# Substitutions in a minibinder against a Bacillales sigma subunit

The target was RNA polymerase subunit sigma from Bacillales, possibly a single domain of it.

Target sequence: MQDEILVEKVKAGDEQAFRFLIERYKNDLFKALYPILRNEKDAEDVTQEVFLKIYYALPQYKSQGLKAWMTRIAINHAIDLKRKKQRQNETVLEPEVFSAIAQTGCNTIALLLRKEQREVVRHRLDEMPPNYRDVIYAYYITEKSYKQIADEQEVEVKTIEMKLYRARNWMKKHWKEDDF

Starting minibinder: SIREELQLNFDFVEALLDAAAAIGDPKDPDRIAIAGAARHLLVVLIEEYGEEMTEEEKETFIRLRERSQALQ

A model of the two together, with the target as the first chain:
Amino acid sequence: MQDEILVEKVKAGDEQAFRFLIERYKNDLFKALYPILRNEKDAEDVTQEVFLKIYYALPQYKSQGLKAWMTRIAINHAIDLKRKKQRQNETVLEPEVFSAIAQTGCNTIALLLRKEQREVVRHRLDEMPPNYRDVIYAYYITEKSYKQIADEQEVEVKTIEMKLYRARNWMKKHWKEDDF
Amino acid sequence: SIREELQLNFDFVEALLDAAAAIGDPKDPDRIAIAGAARHLLVVLIEEYGEEMTEEEKETFIRLRERSQALQ
């Protein structure tokens, strides 16, 4: 199956087309990631994260050069992860226990929302239930703390933590339908 | 277009090479990795576009490949 046909099927929501895309390119993307990450388990895990980024970025893909386009997404992601680890050695941890637990599980979402990928993710956010979309946008796109969001919405911080938890579970459910 | 996509990719490779050069220490693992990422993308570009590159684009490709090797 030609890549152009495969991409159009994935854009239309064809889950088997996306599985085929993953199987065709997973080894190539792993080869791009491994020299940067220098850890086989990290490269395997990050390859899965990259395919999530690719899935949500496909509507922006202009046709022509699919492998190069995916390779750029992979390289950018791996470099961002290395920069984030360096900055975390100097960053004071934000003080919410539930937030720290959620961050460990949702680091991929934060990376999807940073830098040049924000516009693609914004289109996907329009498909979410509005109550989930608003809190995901505030936390991941505008990078507000739980306290800032709670203050603006005139609710308790725990309410924002629970909304983000539920929104993340909604995203996990819909992102994992494709069996990476 | 293919011309625009190739130029975007060449610009991305150049940005990687600039970042690697800015690290300064040729033995720094991050410099080596970023220069290696630039070379990997160049391999992808010749595989994907090589028969469609103009002569000017081939000259750019060769220059970027040589730069990536010099940073190793």

All structures and outcomes here were computed by comparing predicted interfaces, and none was measured.

## 1. L8M/F12N

The L8M/F12N candidate was predicted to bind far more weakly than its parent, the starting design. Both original side chains, on binder helix 1, had packed against target R72, and F12 also met I75. The candidate had no reliable pose, perhaps because a small polar asparagine could not replace the ring's nonpolar surface.

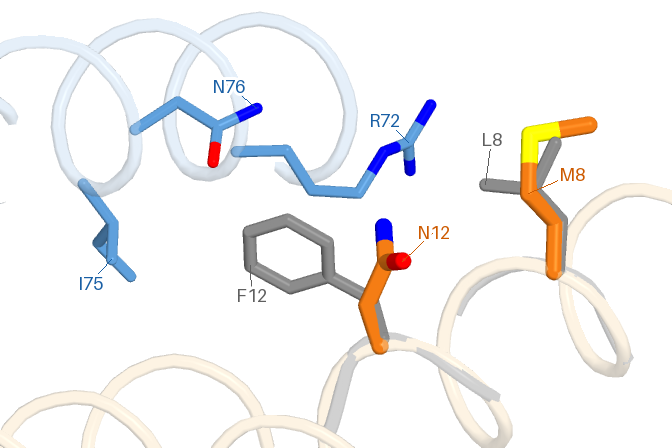
L8M/F12N overlaid on the parent's pose near target R72, I75 and N76, with old side chains gray, new ones orange and target residues blue. These views use one predicted model apiece and draw its polar contacts as dashes; the discussion ignores those that don't recur across predictions.

## 2. E14Q/R67W

Against the parent, E14Q/R67W likely won on binding. Neither position had held a steady contact before. In a shifted pose, Q14 packed on target R114 and hydrogen-bonded to the Y140 backbone, while W67, on helix 3, lay against target I136, Y140, I141 and M171. That largely hydrophobic patch plausibly suited an indole better than a charged arginine.

Binder A21, A22 and P26 also gained packing, on target V121, V120 and W175 respectively. This candidate became the parent.

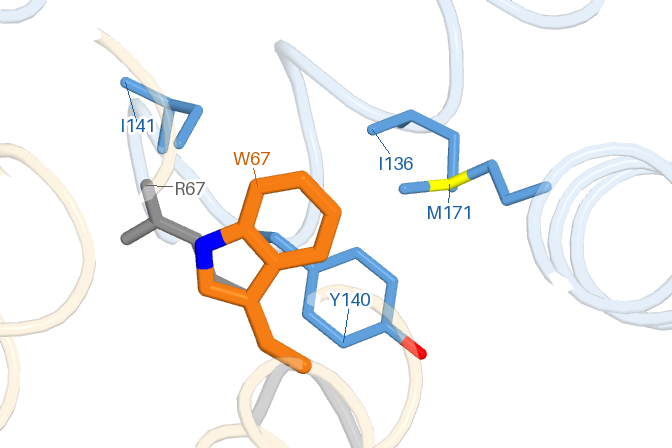
R67W beside target I136, Y140, I141 and M171, with the old binder overlaid on the new pose.

## 3. L8I/V44I

L8I/V44I likely left binding neither tighter nor looser. Position 8 traded target R72 for N107, and the larger I44, on helix 2, added T71 to its contacts with target K67 and A68. Binder R31 and W67 lost packing on target W175 and I141, possibly offsetting that gain. The parent was kept.

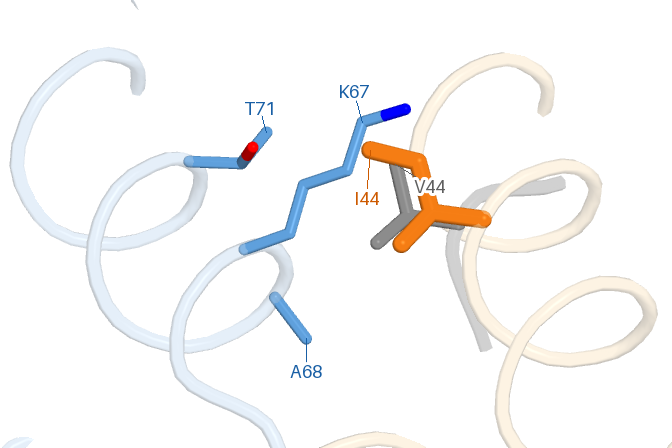
V44I beside target K67, A68 and T71.

## 4. Q14M/P26L

Q14M/P26L was predicted to be a much weaker binder than the parent and was dropped. No dependable pose emerged. Methionine lacked the amide with which Q14 could bond to the target's Y140 backbone, and leucine may have loosened the loop where the rigid P26 had rested on target W175.

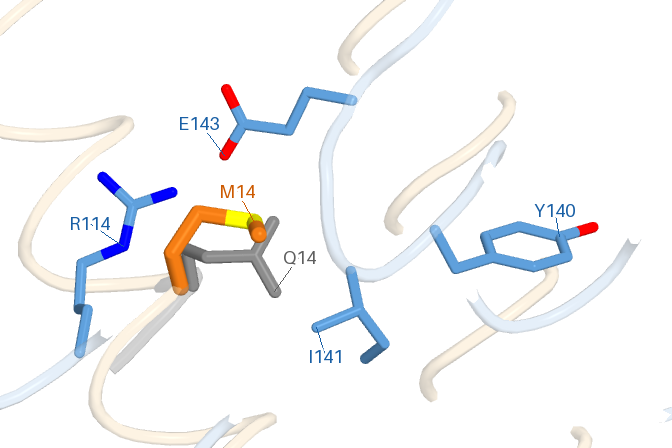
Q14M overlaid on the parent's pose near target R114, Y140, I141 and E143.

## 5. D28Y/E66Q

D28Y/E66Q likely tied on binding, so the parent stayed. Loop residue 28 went from no steady contact to grazing target E90. The neutral Q66 preserved the packing and hydrogen bond with target Y140 but gave up the salt bridge to R168, suggesting that this charge pair was dispensable here.

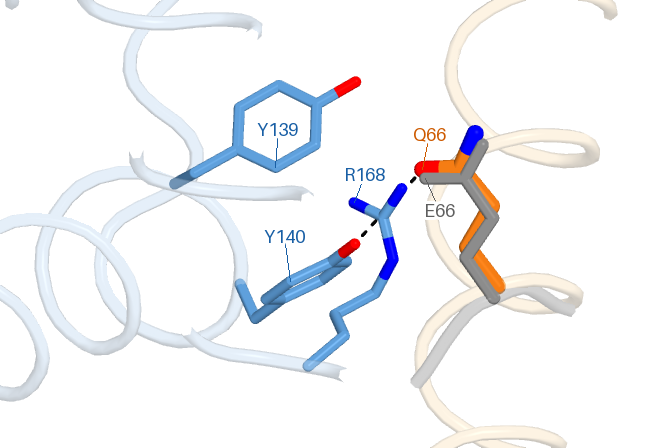
E66Q beside target Y139, Y140 and R168.

## 6. D28A/P29L

D28A/P29L made binding far looser in the model and was discarded. P29, at the start of helix 2, had packed on target R38 and hydrogen-bonded to it through the backbone. L29 held no steady contact, and A28 only brushed target I141. The pose shifted, and binder P26 and R31 left target W175. The proline and aspartate may have helped shape this turn.

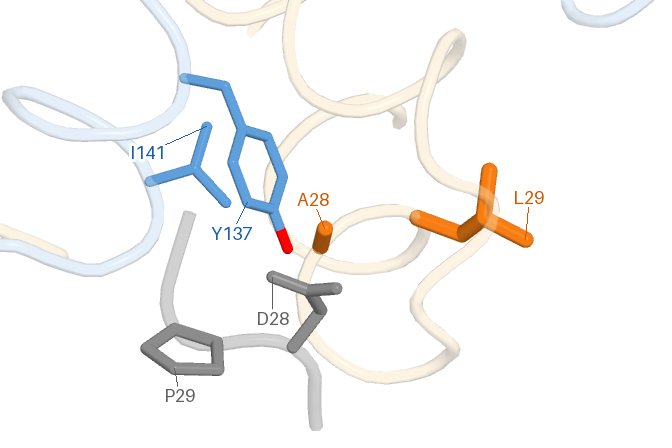
D28A/P29L near target Y137 and I141, with the old binder overlaid on the new pose.

## 7. F12Q/L41A

The F12Q/L41A candidate was a much weaker predicted binder, and the parent stood. Q12 still packed on target R72 and I75, and it hydrogen-bonded to N76 and the R72 backbone. A41, however, lost leucine's packing on target A68 and T71. The new polar bonds apparently could not repay the removal of two large hydrophobic side chains.

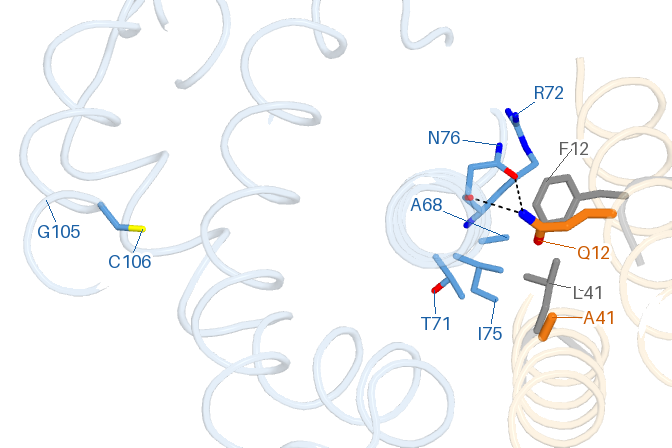
F12Q/L41A beside target A68, T71, R72, I75 and N76.

## 8. L8V/A70K

Against the parent, L8V/A70K likely drew level on binding and was not kept. The shorter V8 only skimmed target R72, and K70, on helix 3, lost alanine's contact with target M171. As the pose moved, binder Q14 and A21 lost contacts while Y49 gained one with target G65. These changes did not clearly explain the tie.

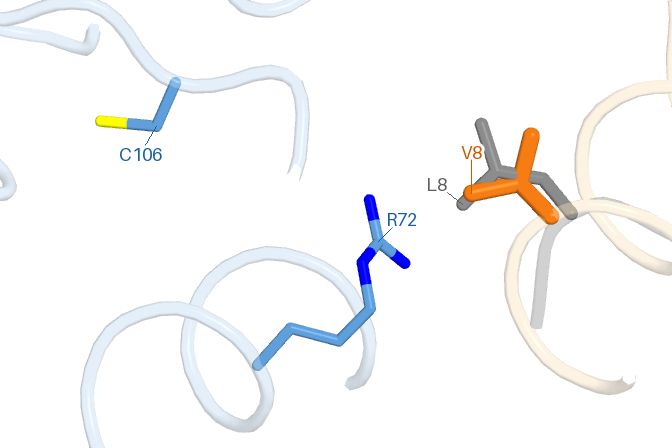
L8V near target R72 and C106.

## 9. H40V/A70K

H40V/A70K likely made the binder looser than the parent, which was retained. V40 packed on target K31 and A32, as histidine had. K70 again lost target M171, and the pose shifted with the same losses at binder Q14 and A21. Since A70K had also appeared in a tie, suspicion fell on the smaller, β-branched valine, although it was never tested alone.

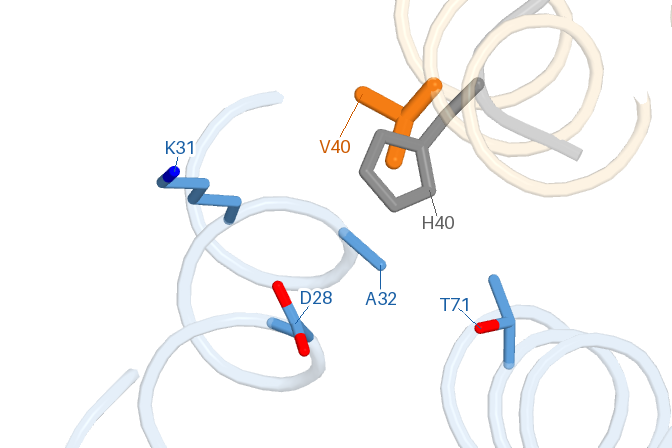
H40V beside target D28, K31, A32 and T71.

## 10. L8I/A19E

The L8I/A19E candidate was predicted to bind more strongly and became the parent. A19, on helix 1, had only grazed target V97 and Q117, whereas the longer, acidic E19 formed a salt bridge with target R83 and a hydrogen bond with Q117. Binder D18 also paired with target R114. I8 made just glancing contact with target R72 and G105, so the glutamate seemed the likelier contributor.

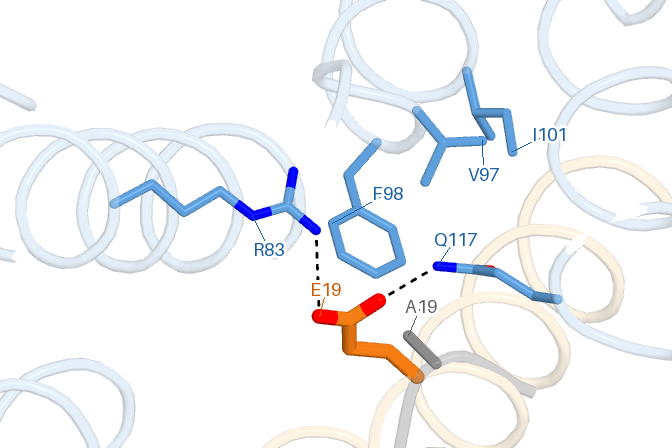
A19E beside target R83, V97, F98, I101 and Q117.

## 11. L16H/A37E

L16H/A37E likely lost heavily on binding and was rejected. Binder L16 and A37 had both packed on target I75, with A37 also meeting I36. No reliable pose was found, probably because a polar ring and a carboxylate were poor partners for these isoleucines.

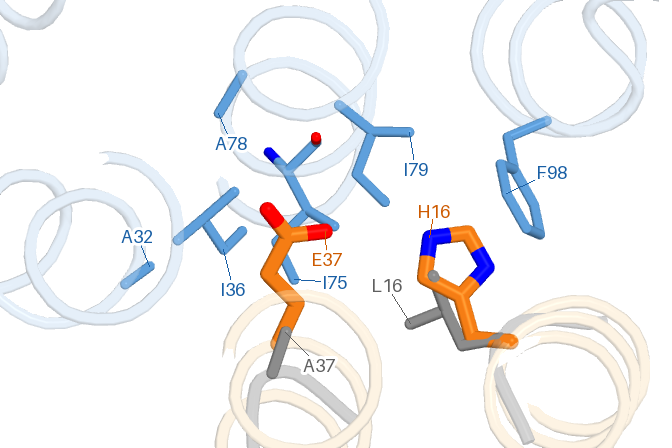
L16H/A37E overlaid on the parent's pose near target A32, I36, I75, I79 and F98.

## 12. L45V/Y49M

L45V/Y49M gave a tighter predicted binder and became the parent. On helix 2, V45 brushed target A68 and M49 packed on target G65, just as their predecessors had. Elsewhere, contacts were lost, including the salt bridge from binder D30 to target R38 and the bond from Q14 to the target's Y140 backbone. The contacts did not account for the improvement.

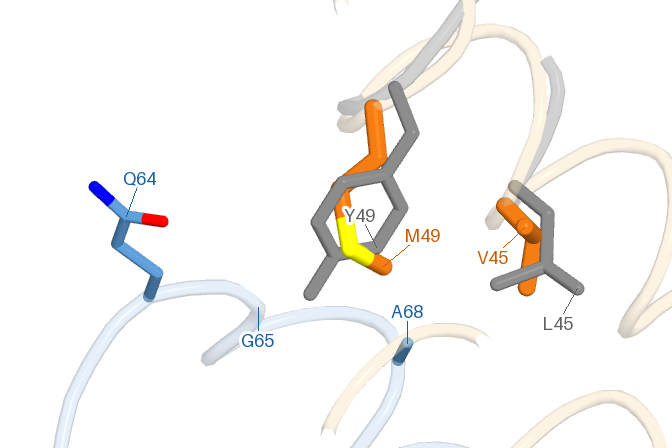
L45V/Y49M beside target Q64, G65 and A68.

## 13. F12S/V44E

F12S/V44E was expected to bind far more weakly, leaving the parent in place. F12 had spanned target R72, I75, I101 and A102, but serine reached only R72. E44 gained a salt bridge to target K67 and contact with T71 while losing A68, and the pose shifted. Once again, a new polar interaction seemed unable to make up for lost hydrophobic packing.

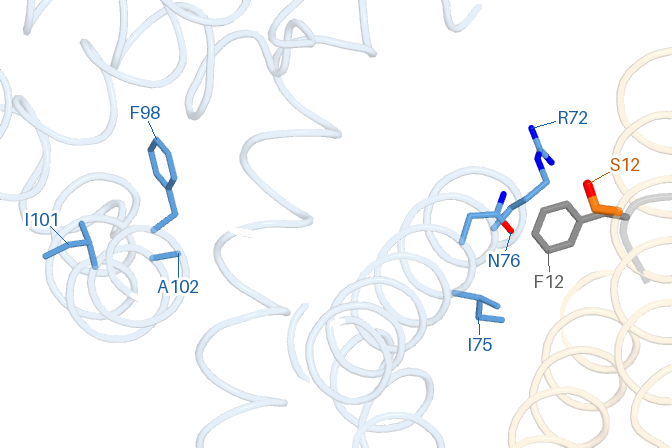
F12S beside target R72, I75, N76, F98, I101 and A102.

## 14. V44I/F61H

V44I/F61H likely tied with the parent and was not carried forward. I44 again added target T71, while position 61, on helix 3, had no steady contact with either side chain. Gains and losses elsewhere were mixed. A second tie involving V44I suggested that the site tolerated an extra carbon without rewarding it.

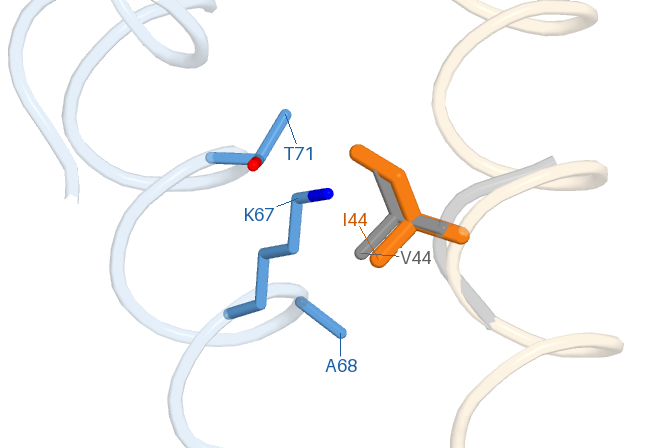
V44I beside target K67, A68 and T71.

## 15. E5D/E48Q

E5D/E48Q likely loosened binding, so the parent remained. The shorter D5 lost the salt bridge to target R72 and packed on Q64 instead. Binder E48 had hydrogen-bonded to the backbone of target L66, K67 and A68, but Q48 kept only the A68 bond. A carboxylate suits the exposed backbone NH groups at the start of a helix, which may explain why the amide was a poor replacement.

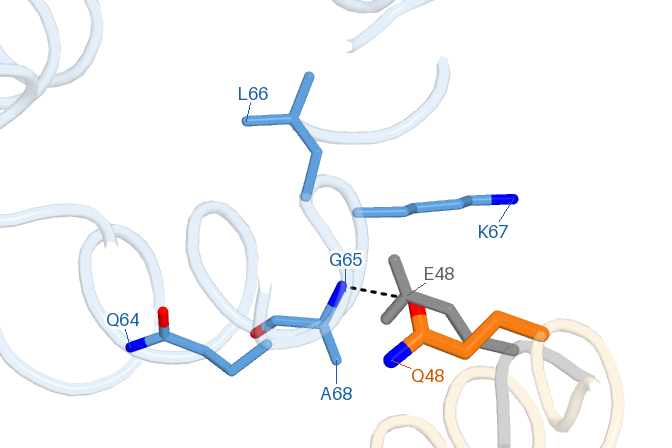
E48Q beside target Q64, G65, L66, K67 and A68.

## 16. D18N/E52W

The D18N/E52W candidate was a weaker predicted binder than the parent and was set aside. D18 had lightly touched several target residues, including R114 and R118, while N18 packed on Q117. Position 52 had no steady contact before or after. Losing an acid near two arginines may have mattered, as may the contacts lost by binder P26 and R63.

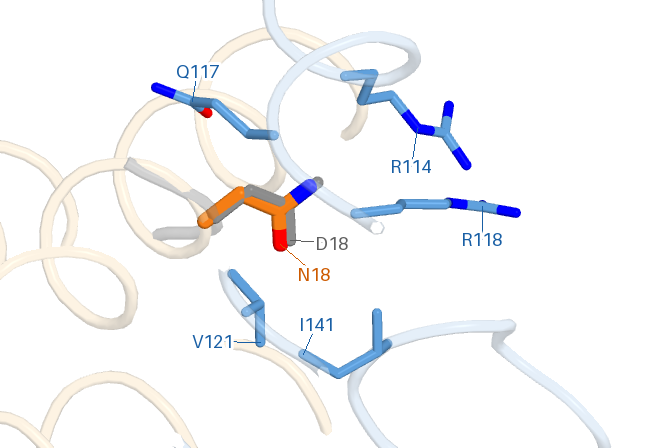
D18N near target R114, Q117, R118, V121 and I141.

## The resulting design

The best design was candidate 12, which combined E14Q/R67W, L8I/A19E and L45V/Y49M. It was predicted to bind far better than the starting design, with a confidently modelled interface.

Final sequence: SIREELQINFDFVQALLDEAAAIGDPKDPDRIAIAGAARHLLVVVIEEMGEEMTEEEKETFIRLREWSQALQ

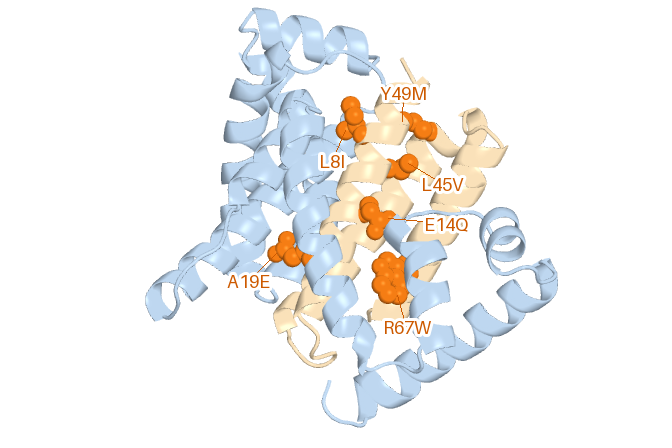
The final complex, with the target pale blue, the binder pale orange and side chains that differ from the start as orange spheres.

## What this target wants from a binder

Because substitutions came in pairs, preferences at single positions remained inferences. The predictions favored a hydrophobic center around target I75, formed by binder F12, L16, A37 and L41, with valine or isoleucine at 44 against target K67 and A68. They also favored a large aromatic at binder 67, facing target I136, Y140, I141 and M171.

Around these patches, the models favored acids with suitable partners: binder E5 with target R72, E19 with R83, and E48 with the target backbone from L66 to A68. They also favored keeping binder Q14 near target R114, H40 against K31 and A32, and P26 and P29 beside W175 and R38. Binder positions 8, 61 and 66 appeared more forgiving.

The predictions argued most strongly against making the central side chains polar or much smaller, or replacing those prolines. Every candidate that replaced F12 fared far worse in the models, even when it gained hydrogen bonds or a salt bridge.